# Fitting a helical minibinder to crystal protein ET79

The site on crystal protein ET79, from an unclassified Kitasatospora, posed a mixed chemical problem. Its strands exposed aromatic and aliphatic side chains, while the adjoining loops presented positive charges, amides and backbone groups. A binder had to cover the greasy part without stranding the polar groups beside it.

Target sequence, possibly one domain of the protein: MQKIRTLAASAIACGALVLTAAPAQARPAAVPVAAAAVPVTAAAAVPAADEAARSTWVTVFNKTTKPLALAGNRLLHGCWMDNRTPQSWVNSRGAVMFASESCGFMTGTEGEVTYNINEGGQVHLTWNNPYSGANSYTCTVPSGYSCVYSGGSGNSAQVTFTFTKD

Starting binder, 71 residues: NDDDEAEFFENMLQELKKFMREMEEEMEKEKKKADSKEEEEEEEEEEEEFNEQYQFLIKWFKDQMKEREKQ

The two are predicted to dock like this:
């Protein structure tokens, strides 16, 4: 029983030999976001704040050996940036990035993402870059894991959540 | 302004590089712990997947910075 070798060999044997095909479909689609800068014709104009009044780039570093599957996402305020919505999968020892921005009348951007951890448990993270007030973040994980965040100040914010196994 | 956006992406790239280095170090330690041929093959497959992800992400960020320089 302490010989997990057979189970590990089973994983590589891939009774699911097809499992190698699955990574291709999940992984590549998740990452590249062409931030094609749309030239702002508004250069014509009136002094305004920066492009979006508030934006939040979220980076998730998964330092564990457990992949994460997107279970849900929601914006309470703002819009997802074009081509920067949450990916459906975060590889073990992998990273993903997504971003939201204010859109609409005098609002910030606020959202949440939930991942299922392979073999059980969930990561739930939130961000709020309000039109008025300080930015705030949370990351909730099951016992046996840790999650910390760093960065995330300013109207154009970048926050990094780092998910680790205790 | 354009300089602020370029600095923003450069900072994100540096964070990614640091993260990927840390993961490489951890995988190297696991590789040294492998005590059977099956475990060695599993670690080698994991390393290949990681290296593919690493090259893709680094190239993506470098392309983003090059697009900024053209503007």
């Amino acid at each position: 029983m302490q010989k997990i070798r057979t189970l590990a060999a089973s994983a590589i044997a891939c009774g699911a030999l097809v499992l190698t095909a699955a990574p291709a479909q999940a992984r590549p689609a998740a990452v590249p976001v062409a931030a094609a800068a749309v030239p702002v014709t508004a250069a014509a104009a009136v002094p305004a704040a920066d492009e979006a009044a508030r934006s939040t780039w979220v980076t998730v570093f998964n330092k564990t050996t457990k992949p994460l599957a997107l279970a849900g996402n929601r914006l309470l305020h703002g819009c997802w940036m074009d081509n920067r919505t949450p990916q459906s999968w975060v590889n073990s020892r992998g990273a993903v990035m997504f971003a939201s921005e204010s859109c609409g009348f005098m609002t910030g951007t606020e959202g949440e993402v939930t991942y299922n951890i392979n073999e059980g448990g969930q990561v739930h993270l939130t961000w709020n870059n309000p039109y008025s007030g300080a930015n705030s973040y949370t990351c909730t994980v099951p016992s046996g894991y840790s999650c910390v965040y760093s960065g995330g100040s300013g109207n154009s914010a970048q926050v990094t959540f780092t998910f680790t196994k205790d | 302004n354009d300089d602020d956006e370029a600095e923003f992406f450069e900072n994100m790239l540096q964070e990614l590089k640091k993260f990927m280095r840390e993961m490489e170090e951890e995988m190297e330690k696991e590789k040294k712990k492998a005590d059977s041929k099956e475990e060695e093959e599993e670690e080698e497959e994991e390393e290949e997947e990681f290296n593919e992800q690493y090259q893709f992400l680094i190239k993506w960020f470098k392309d983003q910075m090059k697009e900024r320089e053209k503007q």

All structures and binding outcomes here came from structure prediction, not experiment. Each variant was built on, and compared with, the best design so far, the incumbent. Mutations are always in the binder, and target residues are marked as such.

## 1. F50N + Q64E

F50N + Q64E strengthened predicted binding and gave a new incumbent. Both lay on helix 2. F50 had only grazed target R93, whereas N50 hydrogen-bonded to target N91 and the S92 backbone. Q64 had lacked a steady partner, but E64 lay against target W57 and formed a salt bridge with target R84. Both suited their polar surroundings, though the pose also shifted and the credit could not be divided.

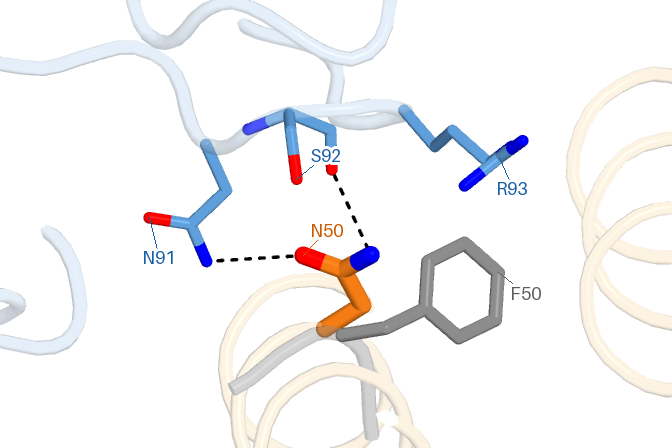
F50N near target N91, S92 and R93, with the old binder overlaid on the new pose: old side chain gray, new orange, target residues blue. Each close-up shows one of several predicted models, with close polar atoms joined by dashes; only those that persist from model to model count as bonds in the text.

## 2. E49Q

E49Q was a neutral mutation for predicted binding and was not kept. E49, on helix 2, had brushed target N91. In a shifted pose, Q49 made a backbone hydrogen bond to that residue, but the extra contact brought no clear benefit.

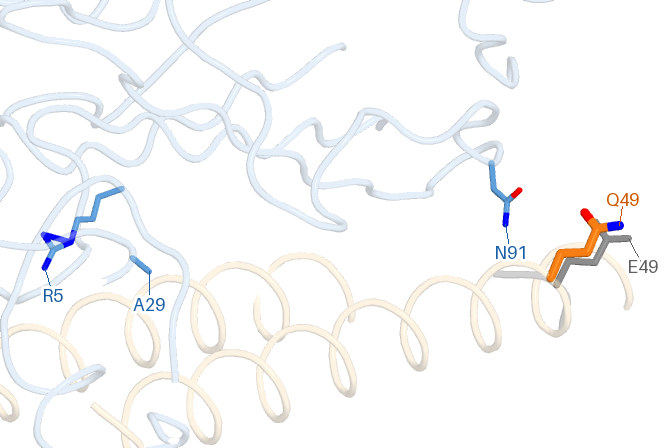
E49Q with target N91.

## 3. E39Q + R68L

The modeled complex suggested that E39Q + R68L loosened binding, so the incumbent stayed. On helix 2, E39 had made glancing contact with target K3, and R68 with target W57 and M81. Neither replacement held a steady contact. Such marginal losses did little to explain the decline.

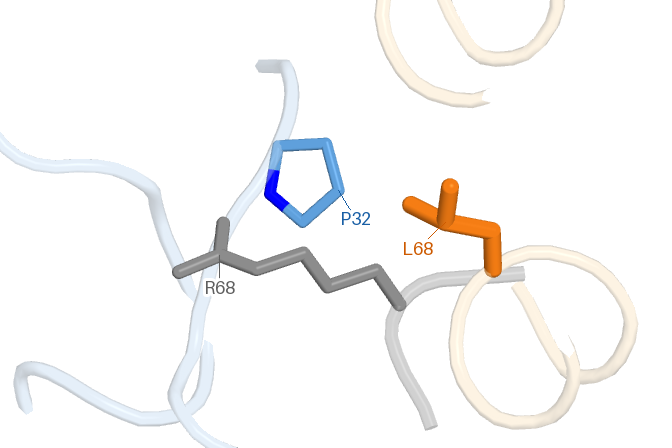
R68L near target P32, with the old binder overlaid on the new pose.

## 4. F56K + L57V

The predicted interaction of the F56K + L57V variant kept about the incumbent's strength, and the pair was dropped. Neither F56 nor K56 engaged the target steadily. L57 had rested on target A95, and as the pose moved, V57 settled against target V96 and M97. This hydrophobic strand apparently accepted either aliphatic side chain.

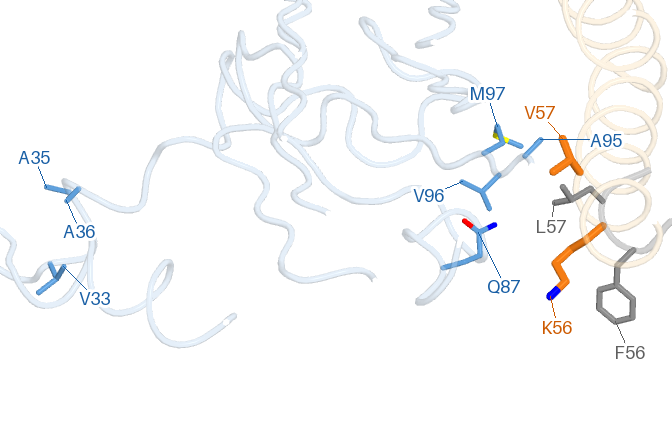
L57V and F56K with target Q87, A95, V96 and M97.

## 5. W60Q

The W60Q variant was expected to roughly match the incumbent's affinity and did not replace it. W60, on helix 2, had leaned against target R84, while Q60 met target M97 in a shifted pose. The large indole ring seemed dispensable.

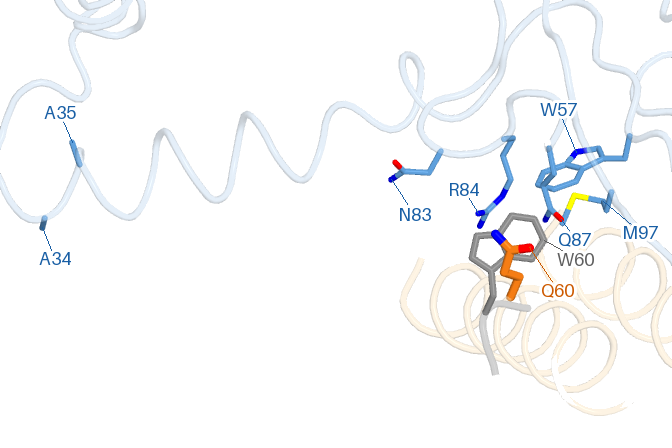
W60Q with target W57, R84 and M97.

## 6. E64K

E64K weakened predicted binding and was discarded. The salt bridge to target R84 disappeared, and K64 only skimmed target W57, where E64 had packed. Contacts gained elsewhere did not compensate. Reversing the charge beside an arginine probably traded attraction for repulsion, which argued for an acid here.

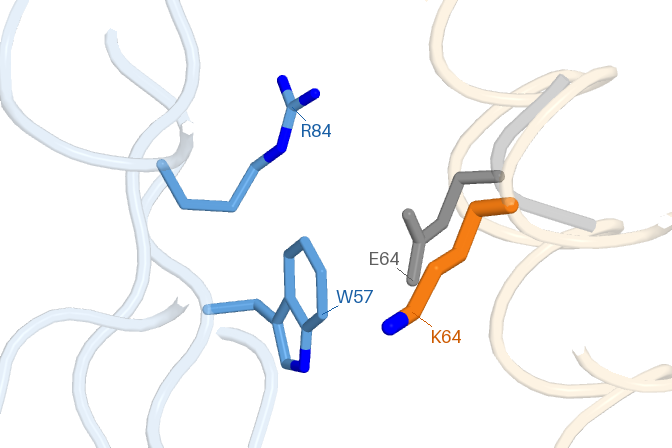
E64K with target W57 and R84.

## 7. E42Q + W60E

E42Q + W60E amounted to a neutral change in modeled binding, leaving the incumbent in place. On helix 2, Q42 lost the packing and salt bridge that E42 had made with target K3. E60 replaced the tryptophan's packing against target R84 with a salt bridge. The changes may have cancelled, or neither may have mattered much.

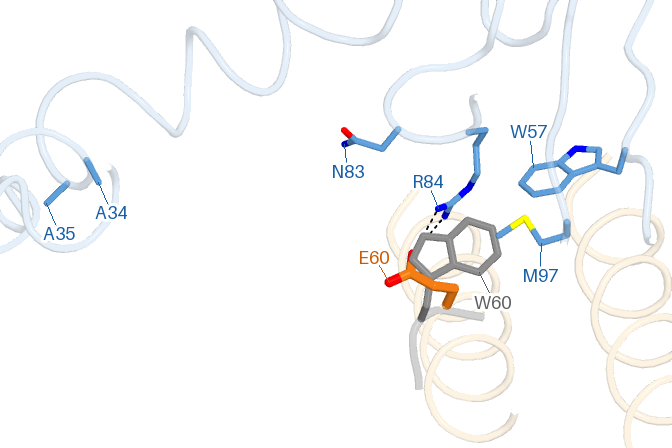
W60E with target W57, R84 and M97.

## 8. L16Y

The model suggested that L16Y loosened binding severely, and it was rejected. L16, on helix 1, had sat lightly against target F61 and A95. Y16 pressed on target A95, but the pose moved and binder Y54 lost its hydrogen bond to the target R93 backbone. The ring was probably too bulky for the space.

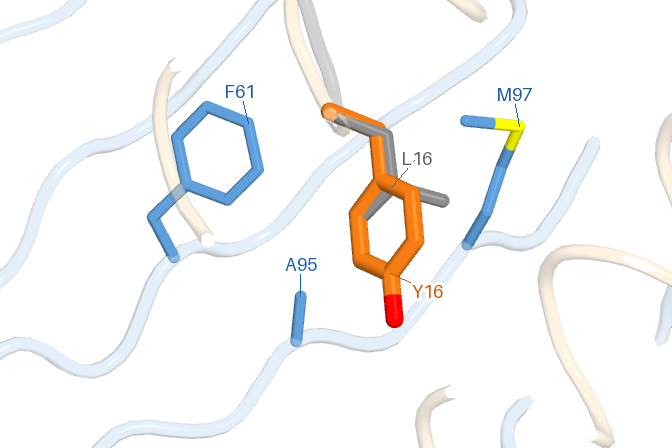
L16Y with target F61, A95 and M97.

## 9. Q53M

The computed interaction of the Q53M variant lost strength, so glutamine stayed. From helix 2, Q53 had lain against target N91 and hydrogen-bonded to the target A95 backbone. M53 hardly reached either in the shifted pose. Methionine has similar length but no amide, so hydrogen bonding was probably what this position needed.

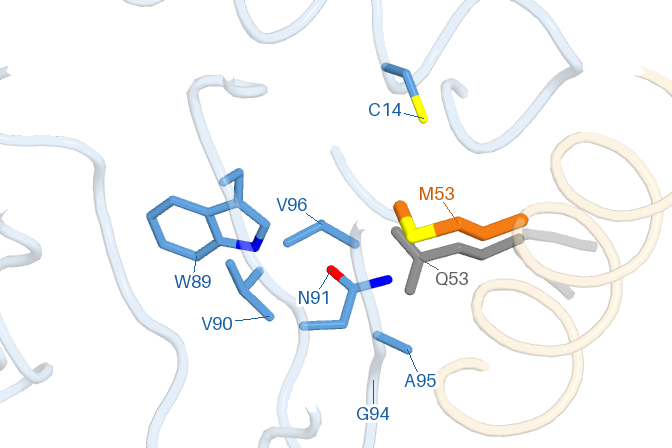
Q53M with target W89, N91 and A95.

## 10. E15D + F19H + E30I + N50E

The E15D + F19H + E30I + N50E variant was predicted to lose a great deal of affinity and was rejected. It could not be placed reliably, so its contacts were unknown. Previously, E15 had hydrogen-bonded to target T160, F19 had covered target F61, K63 and R93 through A95, E30 had paired with target R93, and N50 had bonded to target N91 and S92. With so much disturbed, no single mutation could be blamed.

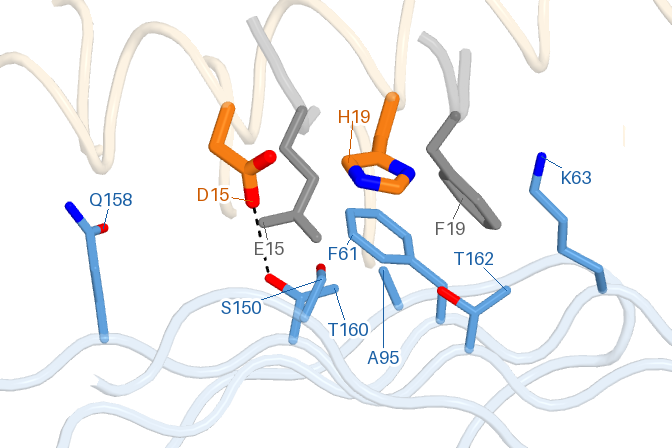
F19H and E15D with target F61, K63, A95 and T160.

## 11. F9M

F9M weakened computed binding and was not kept. F9, early in helix 1, had packed against target W57, which M9 merely grazed. Although binder Q53 gained hydrogen bonds in the shifted pose, the flexible methionine seemed a poor substitute for a flat ring against an indole.

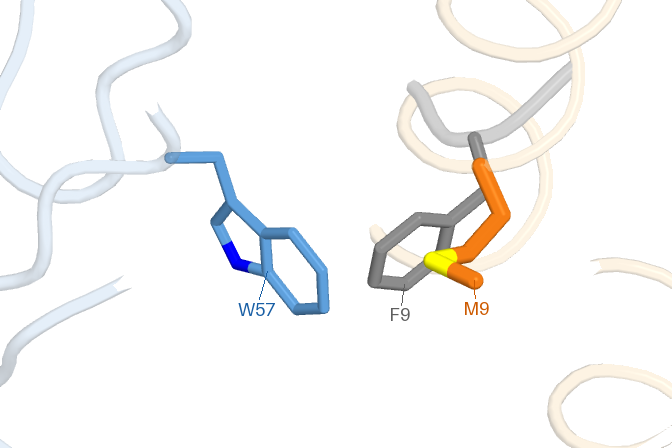
F9M with target W57.

## 12. F19Y + E39R + E52M + W60Y

F19Y + E39R + E52M + W60Y was a downgrade to predicted binding and was dropped. Y19 kept most of the phenylalanine's packing and added hydrogen bonds to the backbone of target N62, R93 and G94. Y60 reached target W57 and M97 as well as R84. R39 lost a faint contact with target K3, and position 52 remained unengaged. The pose shifted, and the richer contacts did not explain the decline.

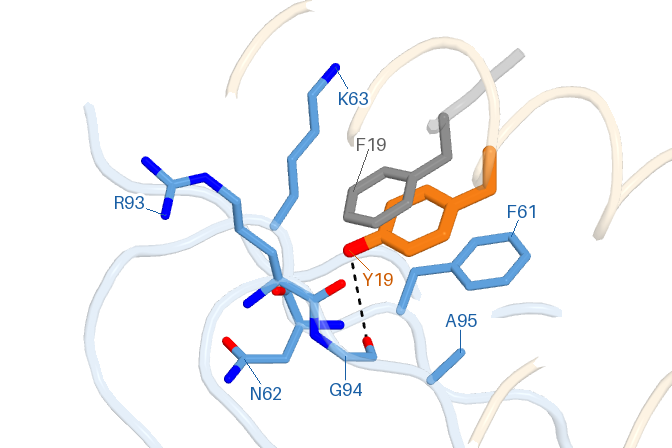
F19Y with target F61, N62, K63 and R93 through A95.

## 13. F61L

The modeled complex suggested that F61L tightened binding, making it the incumbent. On helix 2, leucine rested against target M97 just as phenylalanine had. The pose shifted, however, and binder Q53 gained hydrogen bonds to the target W89 and N91 backbones, while binder E30 lost its salt bridge to target R93. The smaller side chain may have let the helix seat better.

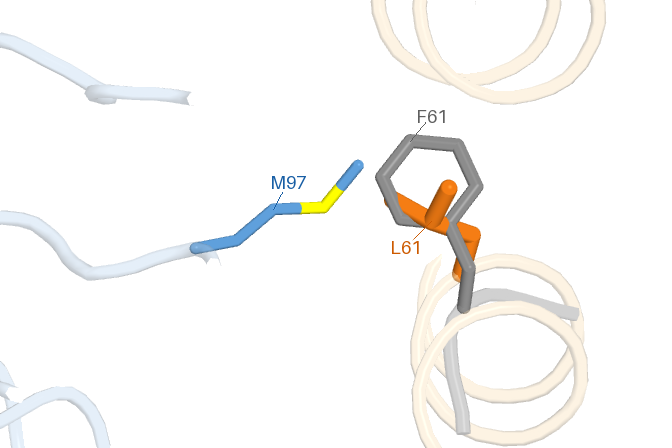
Binder F61L with target M97.

## 14. D63I

The D63I variant's predicted interaction held about the same strength, and the mutation was not adopted. Neither residue at this helix 2 position contacted the target steadily, so the added hydrophobic surface apparently went unused.

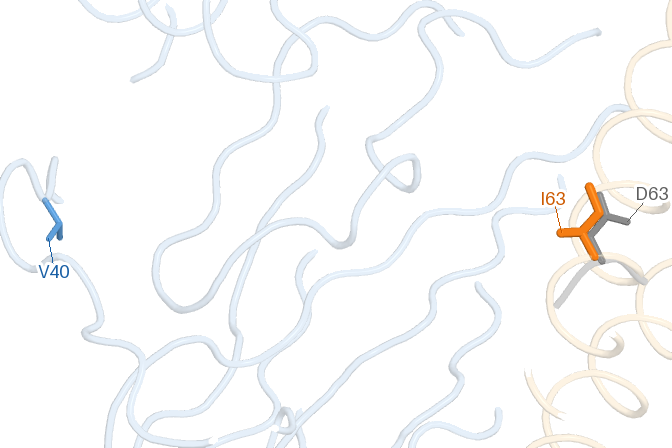
D63I with target V40.

## 15. E30L

The E30L variant was expected to keep roughly the same affinity and was set aside. E30, on helix 1, now only brushed target R93, and L30 did likewise. With the salt bridge already gone, there was presumably little to lose.

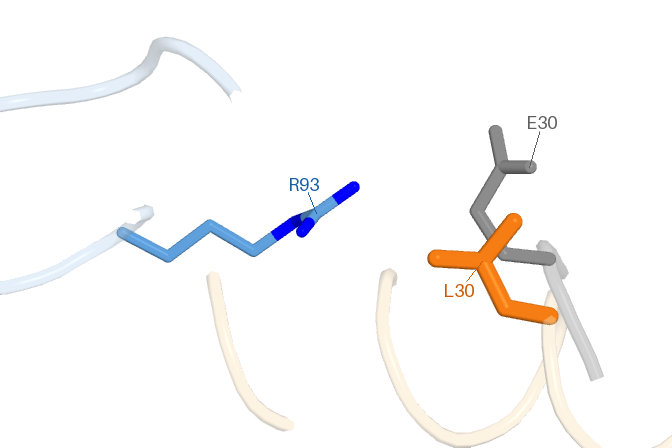
E30L with target R93.

## 16. W60Q

W60Q strengthened predicted binding this time and was carried forward. W60 had lain against target R84 and M97. Q60 kept the R84 contact and hydrogen-bonded to the target N83 backbone. The same mutation had been neutral before F61L, so the neighboring leucine and its altered pose probably brought that backbone within the amide's reach.

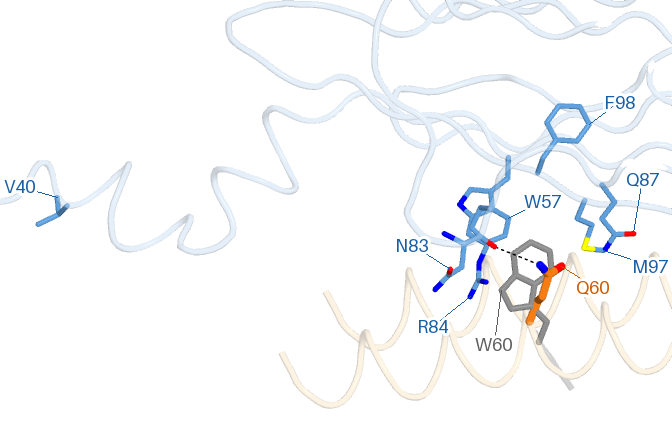
W60Q with target N83, R84 and M97.

## 17. M23F + R68K

M23F + R68K was a large downgrade to modeled binding and was rejected, with no dependable placement on the target. M23, on helix 1, had nestled against target K63 and R93, whereas R68 had no steady contact by then. A rigid ring crowding those long side chains was the likelier cause, though neither mutation was tested alone.

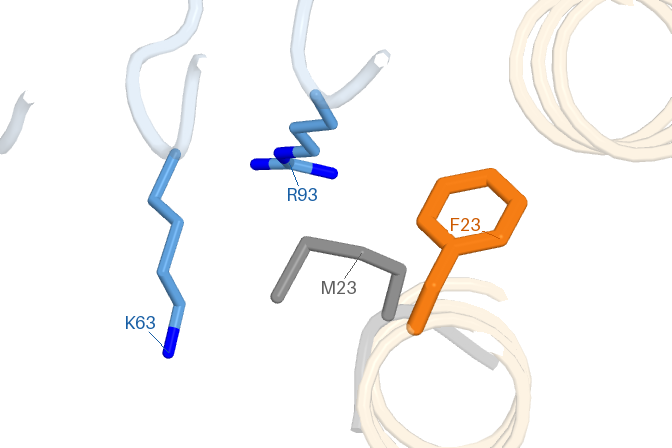
M23F with target K63 and R93.

## 18. F8M + E30D + E49S + E52R

The model suggested that F8M + E30D + E49S + E52R tightened binding, and it became the incumbent. On helix 1, M8 kept the phenylalanine's contacts with target W57 and Q158 but not A157, and D30 restored the salt bridge to target R93. S49 retained a backbone hydrogen bond to target N91 and added a further bond to it. Position 52 stayed unengaged. The polar gains were a plausible cause, but none was isolated.

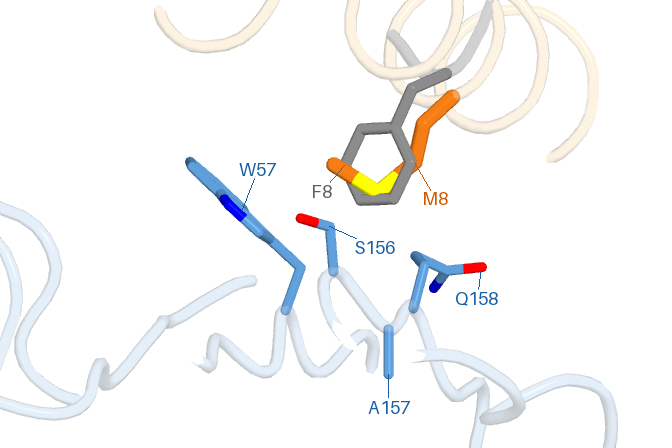
F8M with target W57, A157 and Q158.

## What the predictions favored

The best design carried F8M + E30D + E49S + F50N + E52R + W60Q + F61L + Q64E. Its predicted binding was far better than the starting binder's, and its interface was modeled with confidence.

Final sequence: NDDDEAEMFENMLQELKKFMREMEEEMEKDKKKADSKEEEEEEEEEEESNNRQYQFLIKQLKDEMKEREKQ

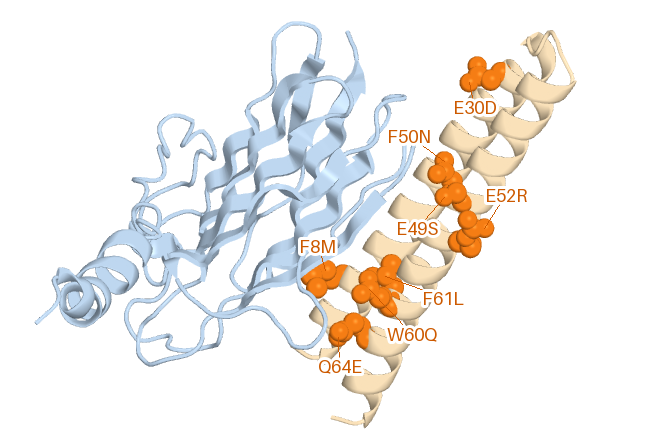
The final complex, with the target pale blue, the binder pale orange and side chains that differ from the start as orange spheres.

Over the target's strands, the predictions favored hydrophobic side chains of the right size: an aromatic ring at binder position 9 against target W57, methionines at 8 and 12 nearby, and leucines at 16, 57 and 61 around target M97. Binder F19 spanned target F61 and the adjoining loops, with flexible M23 beside it.

Along the loops, they favored neutral hydrogen-bonding side chains, with binder S49, N50 and Q53 gathered around target N91. Glutamine at 60 helped only alongside L61, although it held no steady contact in the final model. Acids met the target's positive charges: binder E64 at target R84, E22 at target K63, and E26, D30 and E46 at target R93.

The predictions disfavored a bulky ring at binder position 16 and possibly 23, methionine at 9 or 53, and a positive charge at 64. Extra contacts were no guarantee of improvement when the pose shifted with them.